# Side-chain replacements in a minibinder against ribonuclease VapC

The target was ribonuclease VapC from Polaromonas sp.

Target sequence: MLPDTNILVAAYRSDHVHHASASQWLKRYLDEAAESQRLVLPMQVVSGFMRLVTNARIFSNATPFAQAVEFIDWLLSDPKVQLLGSSSEWPAMRQLVIDKQLAANHIPDAWLAALAISLSEPFVTFDKGFRQLLPRSLLVLLPS

Starting binder sequence: SEEEAELIEELRERFGAEDPDERLRALRAFPNFLPAVRRQKEQGGEFVLDIAARYLRRRYRAQ

Structure prediction before any mutation:
């Protein structure tokens, strides 16, 4: 499973509107996932998480940077949780761009979709717009 | 303190059916852990306690 940035933000921030949905999903996944299943955290997702939870313009009690790091460290302590740099996602990314007639603002989402395709990991998000990028077998939509 | 005792009990519940003495030994092995859990609970509420218990159990057993 490969979560969108907003899944991590919502799971971590108890004042997020989707906290119940995201936190229940993440808890259940970590409790029930087989030893062969993974929680894949791309660098861009972790980067987005740290940028958003520390932003006082978004959260009135913004997370200090040290606490955001600590939470990620706690997640990564689980051998099923993998921090991922780059992978072989470029072939899938170029094919999405060729096939889907994307606008410029879709490019960040297309990179996440390409990564999910290249890894064969279901992508978890609140955003129904990913239906344009991913087959049903690689998309888990949480209620919003 | 009273707040720390409550956190210890909440972490105890999330350790599951494991040996109660193992949990106490794990908390003693990492004395800065409870202050960290207290701060994290302010951000993530009950969810962070689940993650914290998983982290503590894993780190202790890796010793």

Nothing was tested at the bench; all structures and effects on binding are a model's predictions.

## G44T/I51A

Binder Gly44, at the end of helix 3, made a backbone-to-backbone hydrogen bond with target Tyr12, while Ile51 in binder helix 4 rested against target Phe71, Trp74 and Leu75. With G44T/I51A, the binder ranked far below the starting sequence in predicted binding, so the start remained the parent sequence.

Thr44 touched target Tyr12, but its backbone bonded to target His19 instead, and Ala51 hardly reached the aromatic rings. Either the altered backbone pairing or the lost hydrophobic bulk could have been responsible.

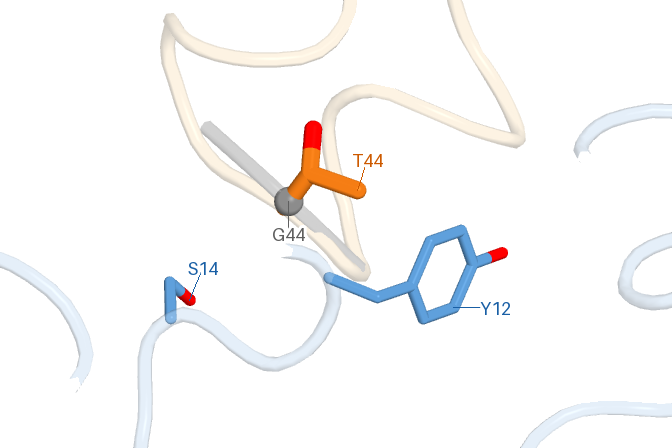
G44T beside target Tyr12 and Ser14, with the old residue in gray, the new side chain in orange and target residues in blue. Each close-up shows one of several predicted models, with close polar atoms joined by dashes; some don't hold up in repeat predictions, and the text doesn't count them.

## G44A/G45S

This variant replaced Gly44, the backbone partner of target Tyr12, and binder Gly45, a loop residue that grazed target Ser14. Predicted binding came out weaker than for the parent sequence, which was retained.

Ala44 leaned on target Tyr12 without the backbone bond, while Ser45 contacted target Ser14 and bonded to the backbone of target Ala11. Binder Gln40 lost its hydrogen bond to target Glu70. Even small side chains may have crowded this turn.

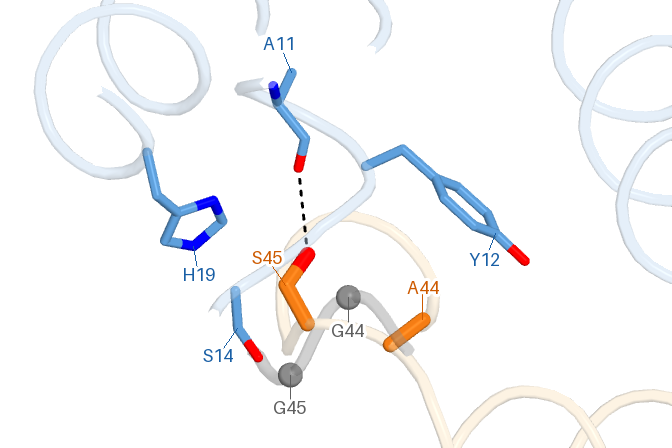
G44A/G45S with target Ala11, Tyr12, Ser14 and His19.

## F47L/R58N

In binder helix 4, Phe47 lay against target Ala11, Ser23, Leu26, Lys27 and Phe71. Binder Arg58 stretched along target Ser77, Asp78 and Pro79, bonding to the serine's backbone and forming a salt bridge with the aspartate. F47L/R58N was predicted to be favorable for binding, and it became the parent sequence.

Leu47 retained target Ala11, Ser23 and Leu26, Asn58 preserved the backbone bond, and binder Gln43 gained a hydrogen bond to the backbone of target Asn61. The smaller residues perhaps let the helices settle better, though neither could be credited alone.

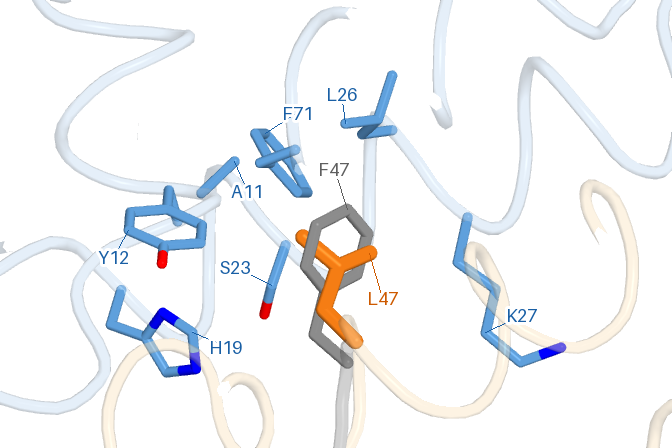
F47L among target Ala11, Tyr12, His19, Ser23, Leu26, Lys27 and Phe71.

## G45H/Y55Q

Binder Gly45 lightly brushed target Ser14, and Tyr55 in binder helix 4 lay across target Trp74 and Ser77. Swapping in G45H/Y55Q gave a much weaker predicted binder, and the variant was dropped.

No reliable bound arrangement emerged. Losing the loop's glycine flexibility or the ring beside target Trp74 could have mattered, but there were no dependable contacts to check.

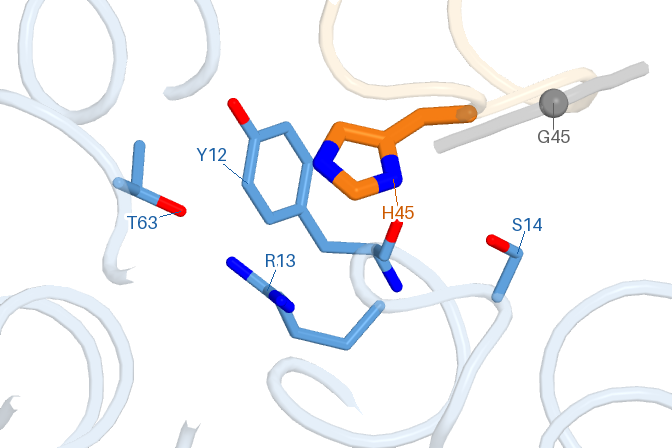
G45H near target Tyr12, Arg13, Ser14 and Thr63.

## R39N/G44S

Both of these helix 3 residues of the binder hydrogen-bonded through their backbones, Arg39 to target Gln67 and Gly44 to target Tyr12. The variant's predicted affinity decreased sharply, leaving the parent sequence in place.

Its position on the target was uncertain. The result fitted a need for glycine at binder position 44, although R39N may have contributed.

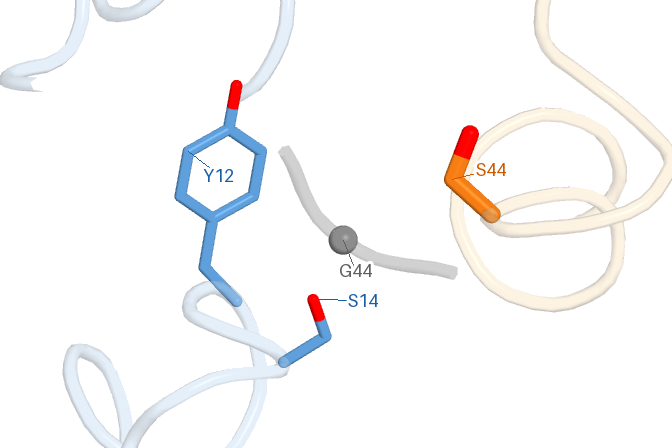
G44S, laid onto the earlier design's pose, with target Tyr12 and Ser14.

## G44L/D50G

Binder Gly44 paired with the backbone of target Tyr12, and Asp50 in binder helix 4 now formed a salt bridge with target Lys27. With G44L/D50G, the binder was predicted to rank far below the parent sequence and was set aside.

The complex could not be modelled with confidence. Leucine may have crowded the turn, while glycine removed a complementary charge and could have loosened the helix.

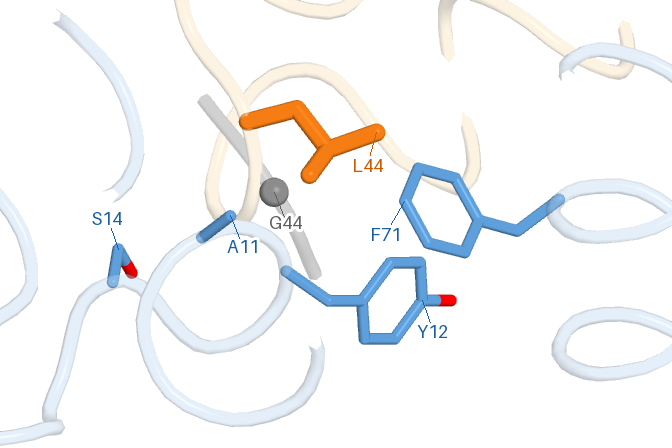
G44L with target Ala11, Tyr12, Ser14 and Phe71.

## Y55E

Binder Tyr55, which covered target Trp74 and Ser77, was replaced on its own. Computed binding came out weaker than for the parent sequence, so tyrosine stayed.

Glu55 still touched target Trp74 and added a hydrogen bond to target Ser77. A carboxylate is costly to withdraw from water, and the new bond probably did not repay the loss of a large, mostly nonpolar neighbor for the tryptophan.

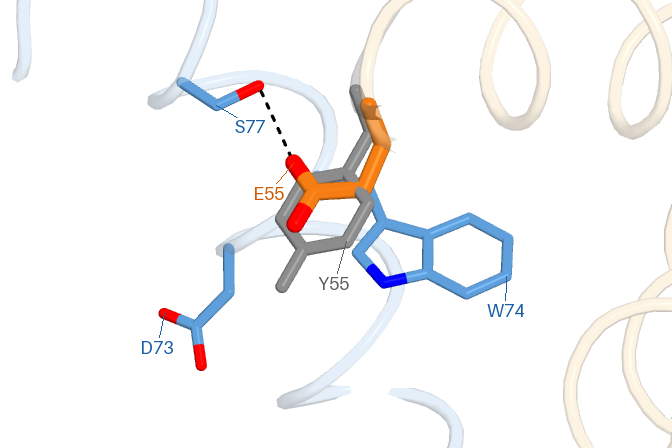
Y55E beside target Asp73, Trp74 and Ser77.

## A52G

Ala52, in binder helix 4, pressed its methyl group against target Trp74. The predicted effect of A52G on binding was favorable, and it joined the parent sequence.

Gly52 scarcely met the ring. Glycine usually destabilizes a helix, and the contacts did not explain the gain. One possibility was that removing the methyl gave target Trp74 more room between the binder's helices.

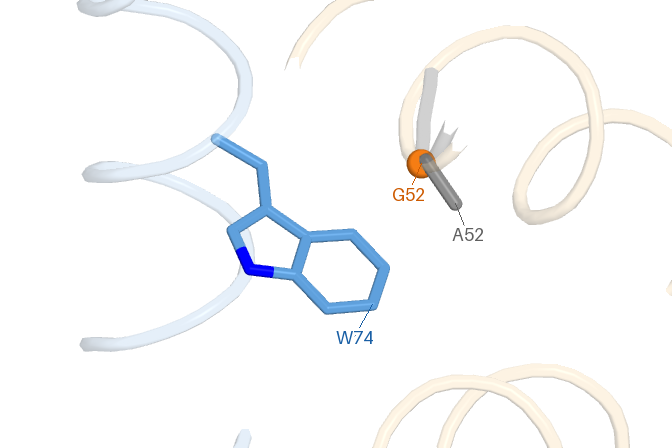
A52G next to target Trp74.

## D50E/Y55I

Binder Asp50 formed an ion pair with target Lys27, while binder Tyr55 contacted target Trp74 and Ser77. With D50E/Y55I swapped in, the binder ended up far weaker in the prediction, and neither replacement was kept.

Glu50 touched the lysine without a salt bridge, and Ile55 reached only the tryptophan. Binder Asn58 also let go of target Ser77, as did binder Ile51 of target Leu75, suggesting that helix 4 sat less snugly.

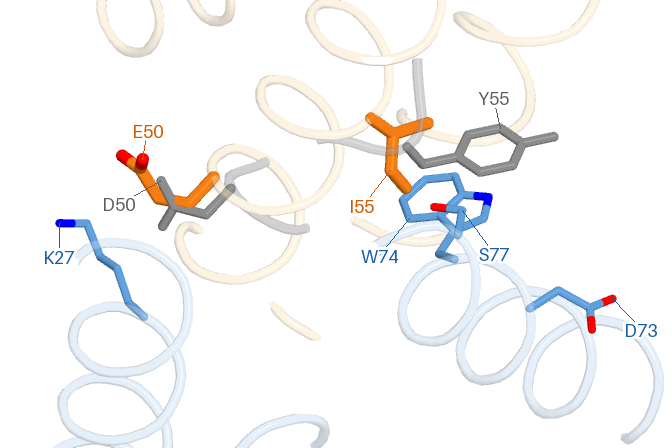
D50E/Y55I with target Lys27, Asp73, Trp74 and Ser77.

## R23F/R59V

Neither Arg23 in binder helix 2 nor Arg59 in binder helix 4 had a lasting contact with the target. The R23F/R59V variant's predicted affinity increased, making it the new parent sequence.

Binder Phe23 still had no consistent target partner, Val59 just skimmed target Ser77, and binder Arg54 gained packing against target Asp78. These small changes offered little explanation; an indirect effect on the binder's fold or charge was possible.

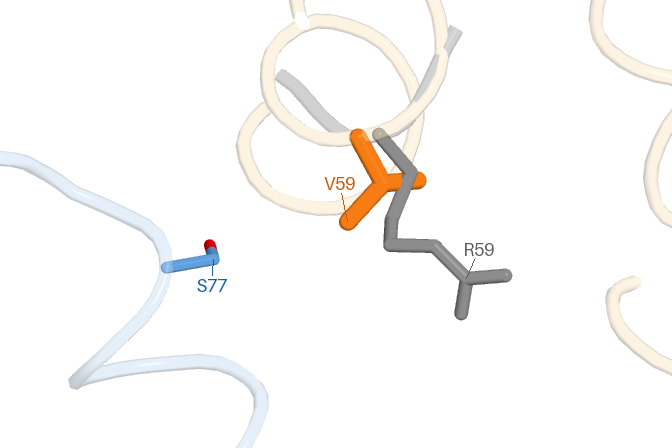
R59V near target Ser77.

## L47I/Y55M

Binder Leu47 nestled against target Ala11, Ser23 and Leu26, and binder Tyr55 against target Trp74 and Ser77. With L47I/Y55M, the binder ranked about level with the parent sequence in predicted binding, and the parent was kept.

Ile47 traded target Ala11 for target Lys27, while Met55 preserved the tyrosine's partners. A long, nonpolar side chain apparently could stand in for the ring, unless the replacements had offsetting effects.

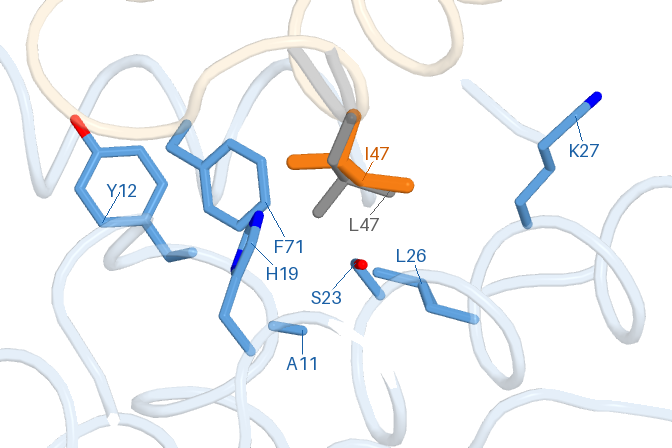
L47I among target Ala11, Tyr12, His19, Ser23, Leu26, Lys27 and Phe71.

## G44Q/I51Y

Binder Gly44 bonded to the backbone of target Tyr12, and binder Ile51 occupied the patch formed by target Phe71, Trp74 and Leu75. Modelled binding came out much weaker than for the parent sequence, which stayed.

Gln44 contacted target Tyr12 and Phe71 but lacked the backbone bond. Tyr51 left target Trp74 and extended to target Leu26, Lys27 and Leu30. Binder Phe33 and Ala36 also came away from the tryptophan, so the added bulk may have displaced helix 3.

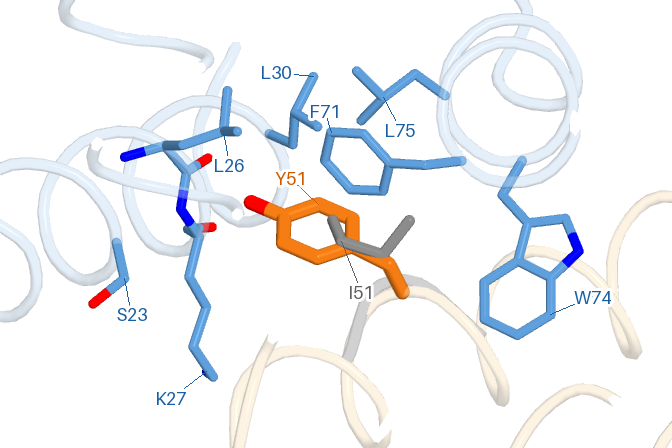
I51Y with target Ser23, Leu26, Lys27, Leu30, Phe71, Trp74 and Leu75.

## G45N/Y55F

Binder Gly45 made only glancing contact with target Ser14, whereas binder Tyr55 rested on target Trp74 and Ser77. G45N/Y55F was computed to be unfavorable for binding and was not carried forward.

Phe55 kept the same partners. Asn45 bonded to the backbone of target Tyr12 and touched target Ser14 and His19, but backbone bonds from binder Arg39 to target Gln67 and binder Gln43 to target Ser14 disappeared. That pointed toward the loop replacement without isolating it.

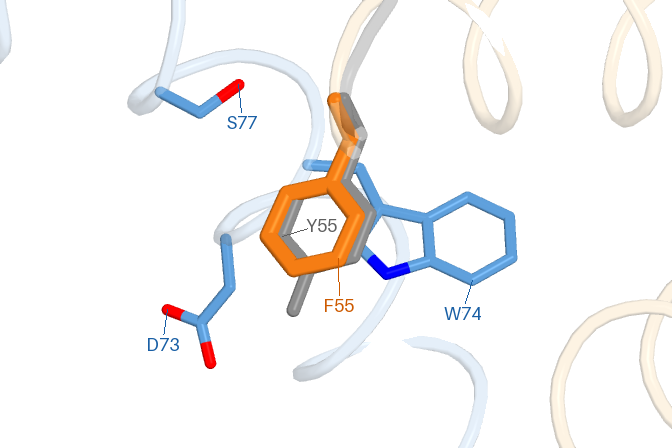
Y55F beside target Asp73, Trp74 and Ser77.

## Q40S/N58R

Gln40 in binder helix 3 hydrogen-bonded to target Tyr12, Glu70 and the Gln67 backbone, and lay against target Trp74. Binder Asn58 bonded to the backbone of target Ser77. Swapping in Q40S/N58R produced a far weaker predicted binder, so the parent sequence stood.

Ser40 retained only the tryptophan contact. Arg58 recovered its salt bridge to target Asp78 but missed the backbone bond. Serine was probably too short to sustain glutamine's polar network, though restoring arginine may also have hurt.

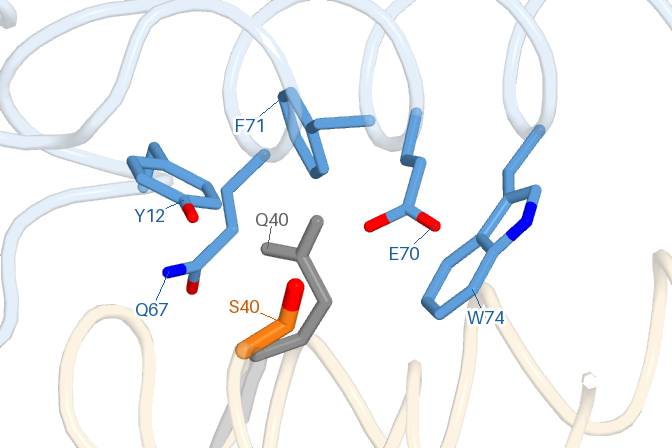
Q40S with target Tyr12, Gln67, Glu70, Phe71 and Trp74.

## G44L/L47I

Binder Gly44 held the backbone of target Tyr12, close to where binder Leu47 met target Ala11, Ser23 and Leu26. The variant's expected affinity fell steeply, and it was discarded.

Leu44 found no stable partner, and Ile47 again shifted toward target Lys27. Binder Phe33 and Ala36 lost target Trp74. Because L47I had appeared in a roughly neutral variant, removing the glycine was the likelier cause.

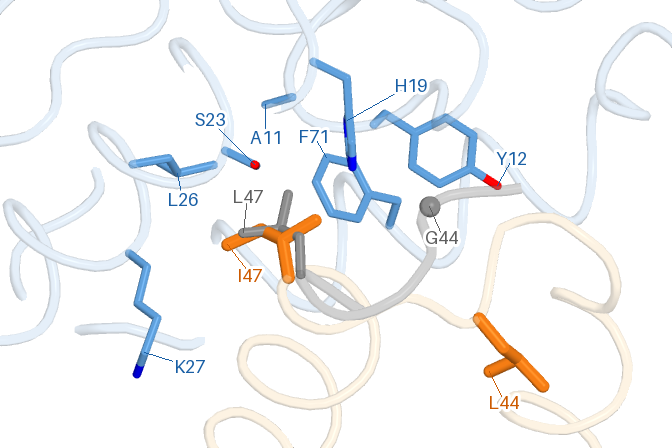
G44L/L47I among target Ala11, Tyr12, His19, Ser23, Leu26, Lys27 and Phe71.

## A36S/N58H

Ala36 in binder helix 3 sat against target Trp74, and binder Asn58 touched target Ser77 and bonded to its backbone. With A36S/N58H, predicted binding ranked far below that of the parent sequence, which was unchanged.

There was no trustworthy placement to interpret. A hydroxyl may have suited the tryptophan's surface poorly, or histidine may have been unable to reproduce the backbone bond.

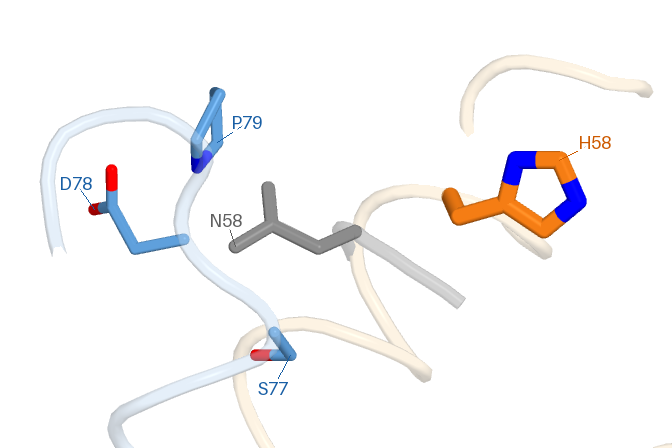
N58H, laid onto the earlier design's pose, with target Ser77, Asp78 and Pro79.

## R54Y

Arg54 in binder helix 4 formed salt bridges with target Asp31 and Asp78 and bonded to the backbone of target Leu30, while lying near the like charge of target Lys80. With R54Y, predicted binding came out far weaker than for the parent sequence, so arginine was kept.

The variant had no well-defined bound position. Tyrosine cannot form those salt bridges, and their loss probably outweighed any relief from repulsion.

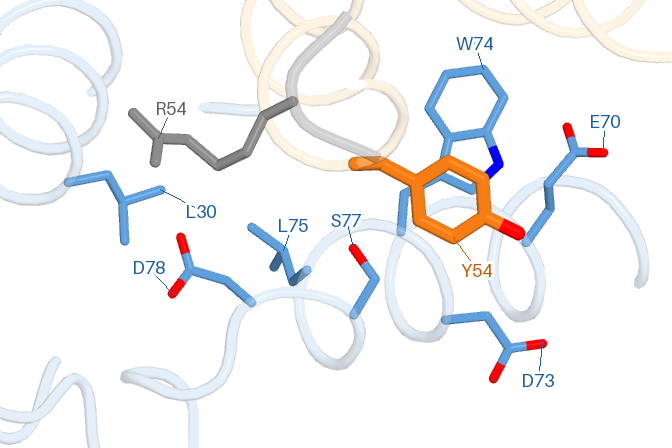
R54Y, laid onto the earlier design's pose, with target Leu30, Glu70, Asp73, Trp74, Leu75, Ser77 and Asp78.

## The resulting design

The best design carried R23F/F47L/A52G/R58N/R59V. Its predicted binding was far better than the start's, and its interface was modelled with confidence.

Final binder sequence: SEEEAELIEELRERFGAEDPDEFLRALRAFPNFLPAVRRQKEQGGELVLDIGARYLRNVYRAQ

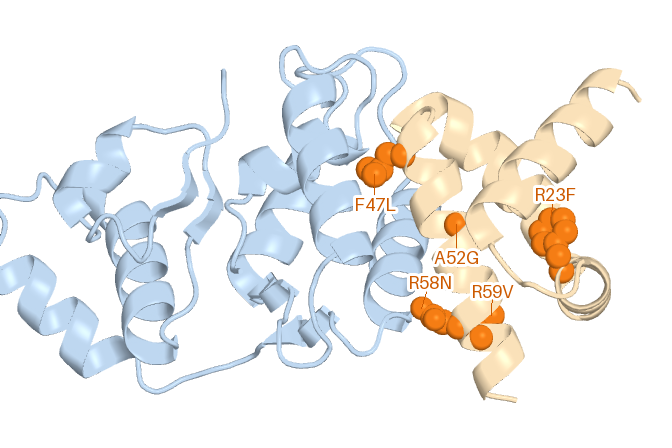
The whole final complex, with the target in pale blue, the binder in pale orange and side chains that differ from the start as orange spheres.

## What this target wants from a binder

The predictions favored a largely nonpolar cradle around target Trp74, built from binder Phe33, Ala36, Val37, Ile51 and Tyr55, with glycine preferred over alanine at position 52. Medium-sized aliphatic side chains suited binder positions 47 and 51. Position 55 appeared to suit tyrosine or methionine, whereas glutamate weakened predicted binding.

Around that core, the favored binder used long amides at Gln40 and Gln43 to reach the target's Tyr12 to Ser14 and Asn61 to Glu70 stretches. Binder Asp50 paired with target Lys27, binder Arg54 supplied a positive charge between target Asp31 and Asp78, and binder Asn58 bonded to the backbone of target Ser77.

The predictions argued against removing the charge at binder position 54 and, on evidence from paired replacements, against shortening Gln40 or greatly resizing Ile51. Every variant that replaced binder Gly44 or Gly45 also fared worse, even when it added contacts. Neither was changed alone, but the pattern favored leaving that turn free of side chains.